Student: The target is a bacteriocin immunity protein from Ligilactobacillus: MEEKITENEIVRESYNFILDSSITDNERKAFINFKNSLGVGTEFSSALLDLSGDLRQIAVKNISKHVGLTPNVSEFYQKIVNYGQIKLNWARGLASYGMLF

The starting binder is this nanobody: DVQLVESGGGLVQAGGSLRLSCAASGFTSDDMISYWGRQAPGKGREWVSGIDYDGSFIYYASSVKGRFTISRDNAKNTLYLQMNNLKPEDTALYYCATIYATDDEDEPVKRYWGQGTQVTVSS

Co-folded model of the target and the binder:
């Protein structure tokens, strides 16, 4: 079954992680911060970029301890990176082609 | 500090309804997420439903969606859980809780929860 992850699904999954007993508290803090930034009106793409950066930083710190992101968080991280890269690639692709021609 | 006191539990027949209340102090900012959790005998804790301070994010566990409704009254510092069409598997100690992020590297999140209120659903 193929599903495109949507903004609403990203928000819902992020909120569910806040209450998920299987993730680490460093990961949980990143999701709480994401929810709080949306609550004060931060634009979704900016909030998502911050979340992905927080999760990447957690993963980098954990490499020195030979521990990655929690598996469910790691799977989610890939979804939001792909979502952000798809949007970035479309914007860069359109701008680049327009400038060349 | 956050203090949480639950009420409204009791014994009810299957199909019945109960409304739980959580009187709170320290509901002061958008940084706090409030939720209801439950713990059945011999089982671990599970979350039931959560709501943020302004109500813009509301979540339900799939087992209770459509039957339970979370709400809050910020003027009264009270969190509610309306439970309809109760089933024997809803029998548990129900507790309200909060969680928020901190700047402490050793304690990235902080949690508070109440003592709980017993809900028993007879078949």
């Amino acid at each position: 079954m193929e599903e495109k992850i949507t903004e609403n699904e990203i928000v819902r999954e992020s909120y569910n992680f806040i209450l998920d007993s299987s993730i680490t508290d460093n990961e949980r803090k990143a999701f709480i911060n994401f929810k709080n930034s949306l609550g004060v009106g931060t634009e979704f793409s900016s909030a998502l970029l911050d979340l992905s950066g927080d999760l990447r930083q957690i993963a980098v710190k954990n490499i020195s301890k030979h521990v990655g992101l929690t598996p469910n968080v790691s799977e989610f991280y890939q979804k939001i990176v792909n979502y952000g890269q798809i949007k970035l690639n479309w914007a860069r692709g359109l701008a680049s082609y327009g400038m060349l021609f | 500090d956050v203090q949480l006191v639950e009420s409204g539990g009791g014994l009810v027949q299957a199909g019945g309804s109960l409304r739980l209340s959580c009187a709170a102090s320290g509901f002061t900012s958008d940084d706090m997420i409030s939720y209801w959790g439950r713990q059945a005998p011999g089982k671990g804790r599970e979350w039931v439903s959560g709501i943020d301070y302004d109500g813009s994010f509301i979540y339900y566990a799939s087992s209770v969606k459509g039957r339970f409704t979370i709400s809050r009254d910020n003027a009264k510092n009270t969190l509610y859980l309306q439970m309809n069409n109760l089933k024997p598997e809803d029998t548990a100690l129900y507790y309200c809780a909060t969680i928020y992020a901190t700047d402490d590297e050793d304690e990235p999140v902080k949690r508070y929860w109440g003592q709980g209120t017993q809900v028993t659903v007879s078949s």

Where do they meet?

Tutor: On a mostly helical face, where the target's Tyr15, Ile18, Leu19 and Ile32 offer hydrophobic surface beside the charged Asp25, Arg28, Lys29 and Lys35. All three CDR loops of the binder take part, along with framework Trp47. Numbering is sequential along each chain, not by an antibody scheme. Every structure and outcome here is computed rather than measured. Each design modifies the best so far, called the template.

Student: What does Thr28Ile/Arg111Glu do? The binder's Thr28 has no steady contact, while Arg111 in CDR3 forms a salt bridge with target Asp25, close to Arg28.

Tutor: It is predicted to weaken binding greatly, and no reliable pose emerges. Glutamate might suit the target's Arg28, but probably repels Asp25, though the two swaps aren't separated.

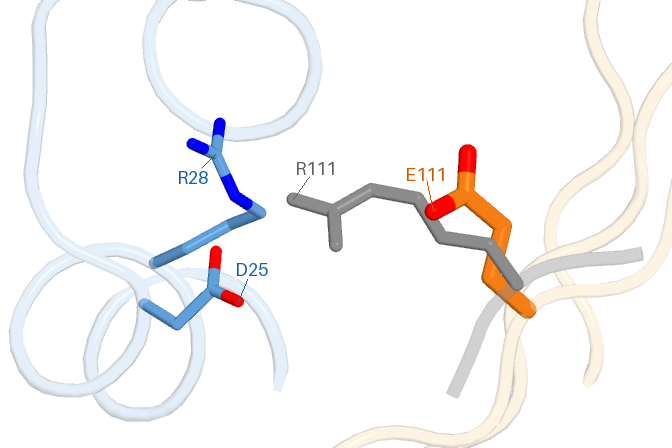
Arg111Glu overlaid on the template's pose, with the old side chain gray, the new one orange, and target Asp25 and Arg28 blue. Only one of the repeated predictions is pictured each time, with dashes for its possible hydrogen bonds; the text follows the consensus of the predictions, so the two can differ.

Student: And Asp31Glu/Thr102Ala? Asp31 in CDR1 grazes target Asn36, and Thr102 in CDR3 has a backbone hydrogen bond to target Lys29.

Tutor: That comes out far behind in the prediction, with no convincing placement. A backbone bond could survive the swap, so the contacts don't readily explain this; perhaps threonine helps shape the loop.

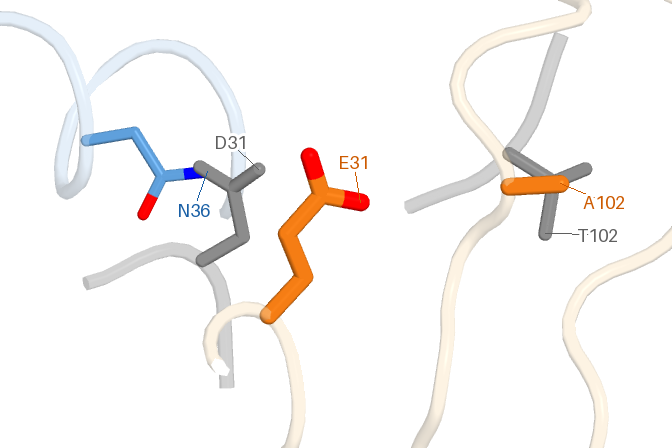
Asp31Glu/Thr102Ala, shown with target Asn36.

Student: What about Tyr59Arg/Asp103Thr? Tyr59 in CDR2 rests against target Tyr15, and Asp103 in CDR3 only brushes target Lys29.

Tutor: This is expected to enhance affinity, and it becomes the template. Arg59 keeps the Tyr15 contact and adds a hydrogen bond to target Asn16, while Thr103 stays peripheral. Binder Phe57 also gains target Ile18. The new bond may help, but either swap could contribute.

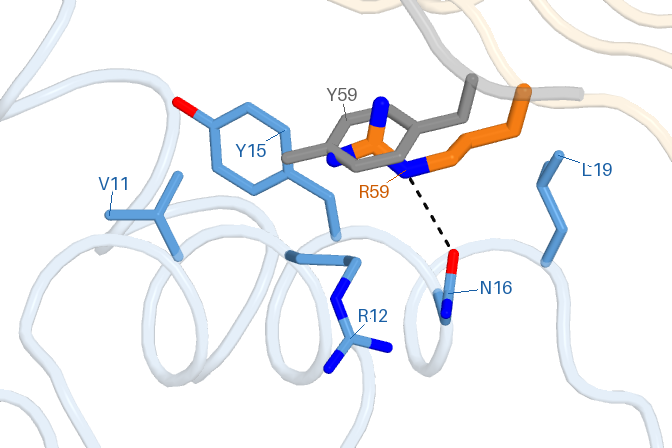
Tyr59Arg among target Arg12, Tyr15 and Asn16.

Student: How does Ile33Val/Arg59Tyr fare? Ile33 in CDR1 touches target Ile18, Ile32 and Lys35, and Arg59 has the contacts just described.

Tutor: It is expected to be a weaker binder. The shorter Val33 reaches only Lys35, and Tyr59 keeps target Tyr15 without bonding to Asn16. Either loss might account for it.

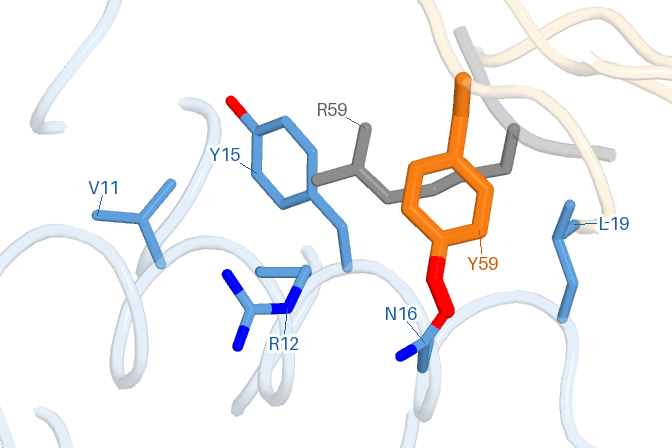
Arg59Tyr beside target Tyr15 and Asn16.

Student: What of Ala101Ile/Val109Leu, both in CDR3? Ala101 lies against target Lys29 and Ile32, and Val109 against target Asp25, Arg28 and Lys29.

Tutor: The pair is expected to reduce affinity sharply, leaving the pose uncertain. Both side chains grow, which suggests there is little spare room against this helix.

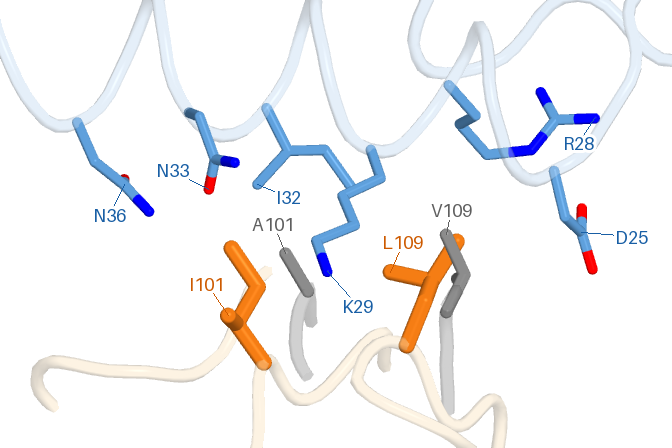
Ala101Ile/Val109Leu overlaid on the template's pose, near target Asp25, Arg28, Lys29 and Ile32.

Student: And Ile99Phe/Tyr100Phe? In CDR3, Ile99 lightly touches target Ile18, Leu19, Arg28 and Ile32, while Tyr100 makes no lasting contact.

Tutor: The prediction puts it far behind. Phe99 meets Ile18 and Ile32, but the binder shifts, and Phe100 still has no steady partner. Possibly the ring at 99 cannot fit the earlier arrangement.

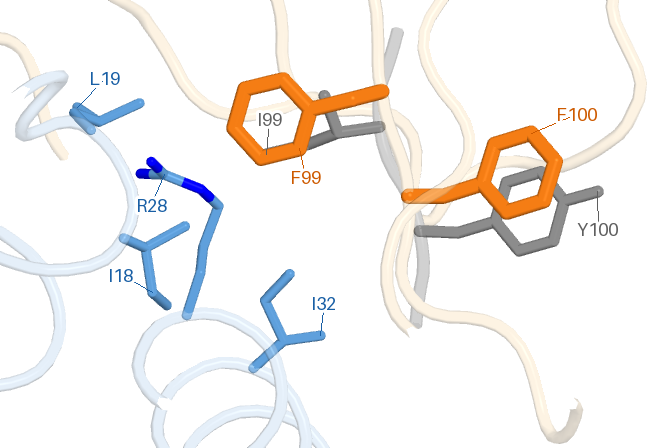
Ile99Phe/Tyr100Phe with target Ile18, Leu19, Arg28 and Ile32.

Student: What happens with Val109Ile/Arg111Glu? Val109 sits on target Asp25, Arg28 and Lys29, and Arg111 pairs with that same aspartate.

Tutor: A much weaker binder is expected, with no dependable pose. Charge repulsion is again plausible, so this says little about isoleucine alone.

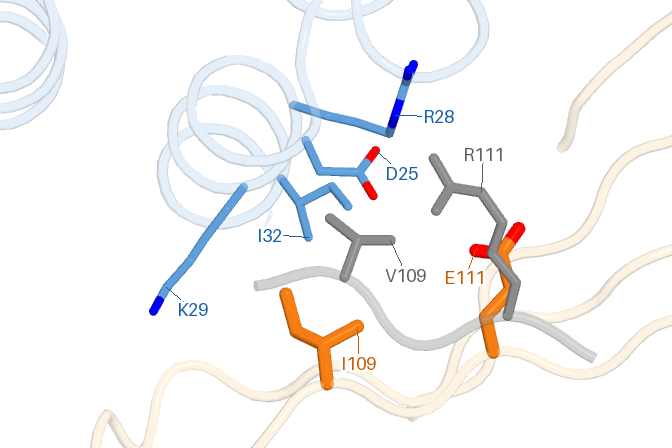
Val109Ile/Arg111Glu overlaid on the template's pose, by target Asp25, Arg28 and Lys29.

Student: What about Ile33Asp/Arg59Gln? Ile33 contacts target Ile18, Ile32 and Lys35, while Arg59 engages target Tyr15 and Asn16.

Tutor: It is predicted to strengthen binding and becomes the template, retaining Thr103. Asp33 forms a salt bridge with target Lys35, and Gln59 keeps Tyr15 but drops the Asn16 bond, which thus appears dispensable. Binder Tyr35 gains target Tyr15, Ile18 and Lys35, as binder Phe57 leaves the hydrophobic patch. Charge pairing and this repacking probably help, though neither swap is isolated.

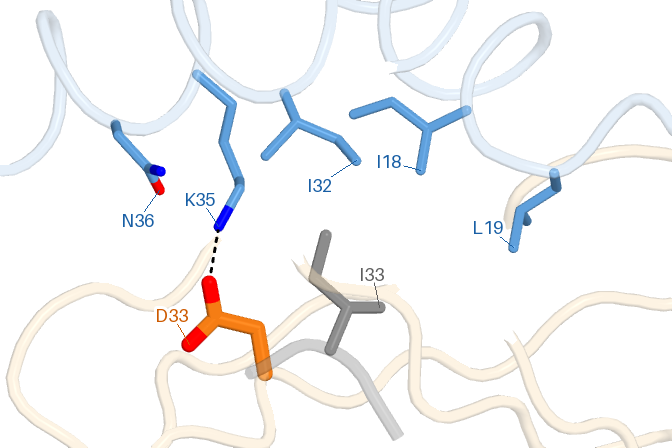
Ile33Asp with target Ile18, Ile32 and Lys35.

Student: And Asp33Ile/Arg111Glu? The old residues form salt bridges with target Lys35 and Asp25, respectively.

Tutor: This is expected to reduce affinity greatly, and the binder finds no clear position. Removing both charge pairs is a likely cause.

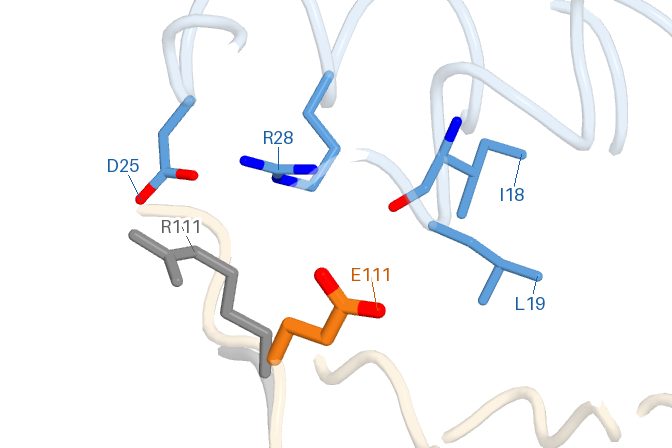
Arg111Glu overlaid on the template's pose, near target Asp25 and Arg28.

Student: How about Phe57Asp/Arg111Asn? Phe57 in CDR2 now covers target Leu38 and Gly39, and Arg111 lies along target Asp25 and Arg28.

Tutor: It comes out far behind in the prediction. Asp57 only skims Gly39, Asn111 hardly reaches Arg28, and the Asp25 salt bridge disappears. Binder Thr102 also loses its backbone bond. Both replacements may be too small, and chemically unsuited, to keep the old contacts.

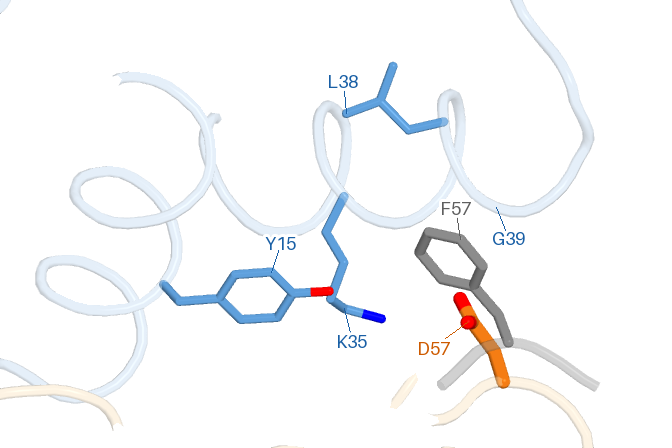
Phe57Asp beside target Lys35, Leu38 and Gly39.

Student: What does Tyr35Trp/Gln59Tyr do? Tyr35 in CDR1 nestles among target Tyr15, Ile18, Leu19 and Lys35, and Gln59 also touches Tyr15.

Tutor: It is predicted to weaken binding substantially. Trp35 keeps only Leu19, and although Tyr59 holds Tyr15, binder Trp47 loses its packing with target Arg12 and Tyr15 and its backbone bond to Asn16. The bulkier rings may unsettle their neighbour.

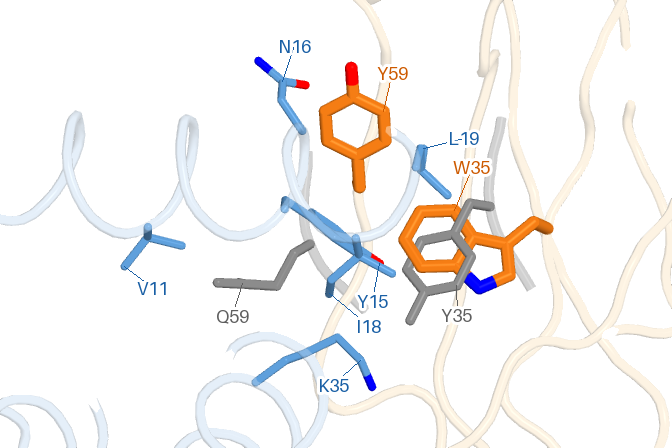
Tyr35Trp/Gln59Tyr with target Tyr15, Ile18, Leu19 and Lys35.

Student: And Tyr35Trp/Gln59Met, starting from those same contacts?

Tutor: That too is expected to be a far weaker binder. Trp35 touches target Ile18, Leu19 and Lys35, while Met59 meets target Tyr15 and Lys35. So much packing survives that the contacts explain the drop poorly, although tryptophan misses Tyr15 in both designs.

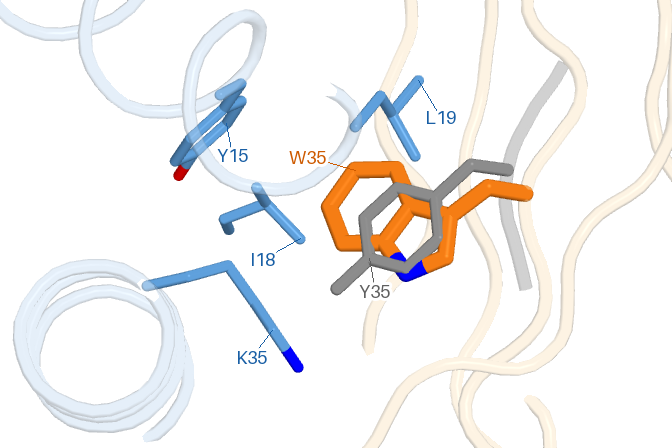
Tyr35Trp among target Tyr15, Ile18, Leu19 and Lys35.

Student: What of Ala97Met/Val109Arg? Ala97 in CDR3 just reaches target Leu19, and Val109 fits against target Asp25, Arg28, Lys29 and Ile32.

Tutor: In the prediction it falls far behind, without a trustworthy pose. Arginine could pair with Asp25, but its bulk and charge probably sit badly beside two basic residues. Methionine may add crowding.

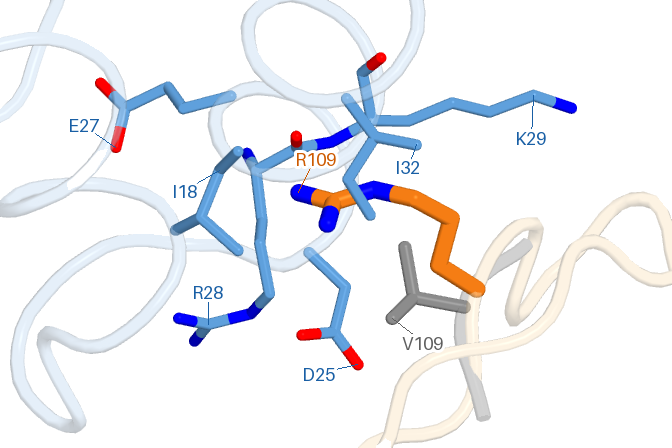
Val109Arg overlaid on the template's pose, among target Asp25, Arg28, Lys29 and Ile32.

Student: How does Ser29Phe/Asp33Ile fare? Ser29 in CDR1 has no consistent partner, and Asp33 pairs with target Lys35.

Tutor: Binding is predicted to weaken markedly, and the placement is unresolved. The lost salt bridge is a suspect, but earlier templates dock with Ile33, so Phe29 or the surrounding residues may matter too.

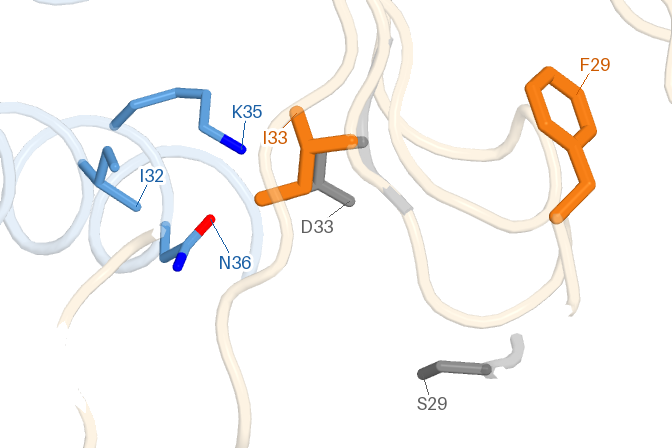
Ser29Phe/Asp33Ile overlaid on the template's pose, near target Ile32, Lys35 and Asn36.

Student: And Phe57Asn/Ala101Tyr? Phe57 rests on target Leu38 and Gly39, and Ala101 on target Lys29.

Tutor: These swaps are expected to reduce affinity steeply. Asn57 makes only glancing contacts with target Lys35, Asn36 and Gly39. Tyr101 adds target Ile32, but binder Asp33 loses its salt bridge. The added packing apparently cannot repay these losses.

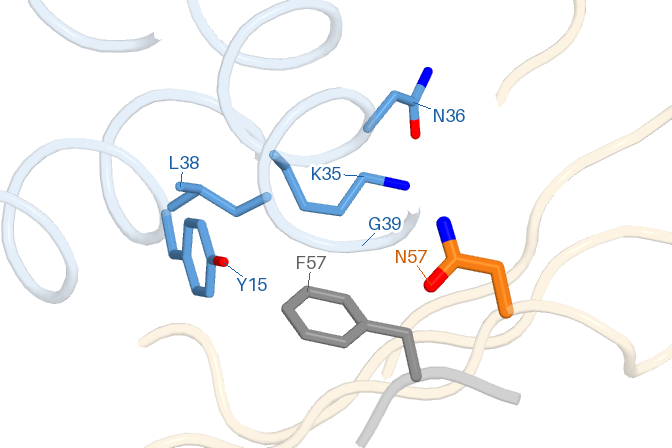
Phe57Asn with target Lys35, Asn36, Leu38 and Gly39.

Student: What about Phe57His/Ile99Met? Phe57 has those same partners, and Ile99 now leans on target Ile18 and Leu19.

Tutor: It is expected to be a much weaker binder. The nanobody moves, bringing His57 to target Arg92 and Met99 to target Gln57, outside the original site. The old hydrophobic pair may help hold it in place.

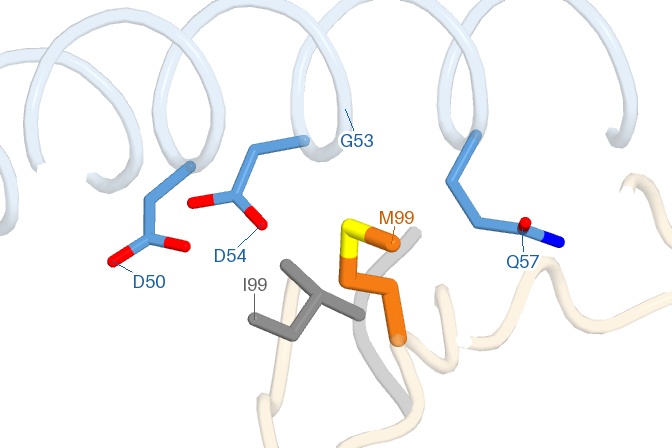
Ile99Met with the old binder overlaid on the new pose, near target Asp54 and Gln57.

Student: What happens with Tyr35Trp/Pro108Arg? Tyr35 contacts target Tyr15, Ile18, Leu19 and Lys35, and Pro108 in CDR3 touches target Asp25.

Tutor: The design comes out far behind in the prediction, with no settled pose. Tryptophan may again fit poorly, and losing proline's rigidity could loosen CDR3.

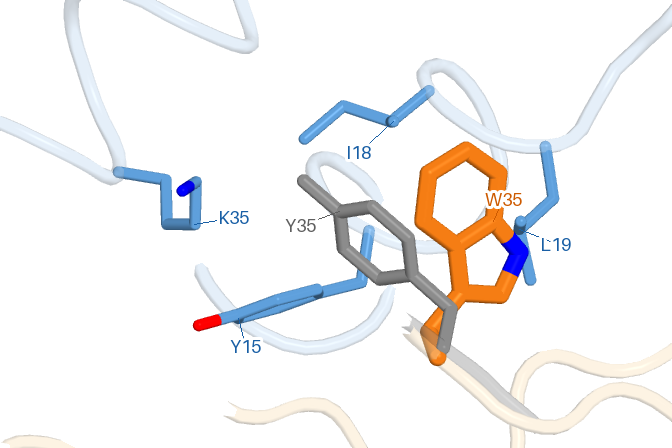
Tyr35Trp overlaid on the template's pose, by target Tyr15, Ile18, Leu19 and Lys35.

Student: And Gln59Val/Pro108Arg? Gln59 lies against target Tyr15, and Pro108 against target Asp25.

Tutor: This is predicted to weaken binding severely, and no credible pose results. Arginine may be repelled by target Lys29, and valine may be too short for Tyr15, but their effects can't be told apart.

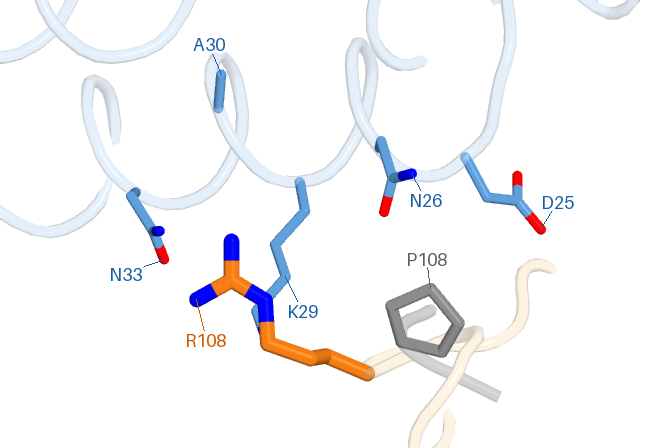
Pro108Arg overlaid on the template's pose, near target Asp25, Asn26 and Lys29.

Student: Which design is best overall?

Tutor: The one carrying Ile33Asp/Tyr59Gln/Asp103Thr relative to the start. It is expected to be a far stronger binder than the original, and its interface is confidently predicted: DVQLVESGGGLVQAGGSLRLSCAASGFTSDDMDSYWGRQAPGKGREWVSGIDYDGSFIQYASSVKGRFTISRDNAKNTLYLQMNNLKPEDTALYYCATIYATTDEDEPVKRYWGQGTQVTVSS

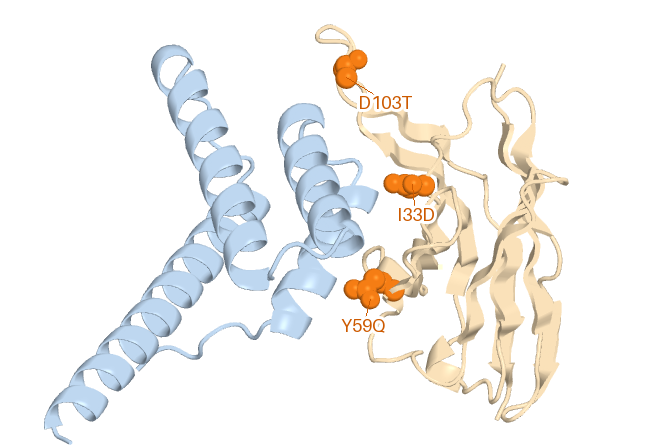
The whole final complex, with the target pale blue, the binder pale orange and the side chains of Ile33Asp/Tyr59Gln/Asp103Thr as orange spheres.

Student: So what does this target want from a binder?

Tutor: The predictions favor a snug hydrophobic centre flanked by charge pairs. The binder's acidic Asp33 and Asp52 meet target Lys35, and its basic Arg111 meets target Asp25. Between them, binder Tyr35, Trp47 and Ile99 cover the target's Tyr15, Ile18 and Leu19, while the binder's aromatic Phe57 covers target Leu38 and Gly39. Position 59 does well with a long polar side chain, and CDR3 with compact Ala101, Thr102, Pro108 and Val109 along the helix around target Lys29.

The predictions disfavor designs with tryptophan at binder position 35, polar replacements at 57, extra bulk at 99, 101, 108 or 109, or lost salt bridges at 33 or 111. Because the swaps all come in pairs, each preference remains an inference.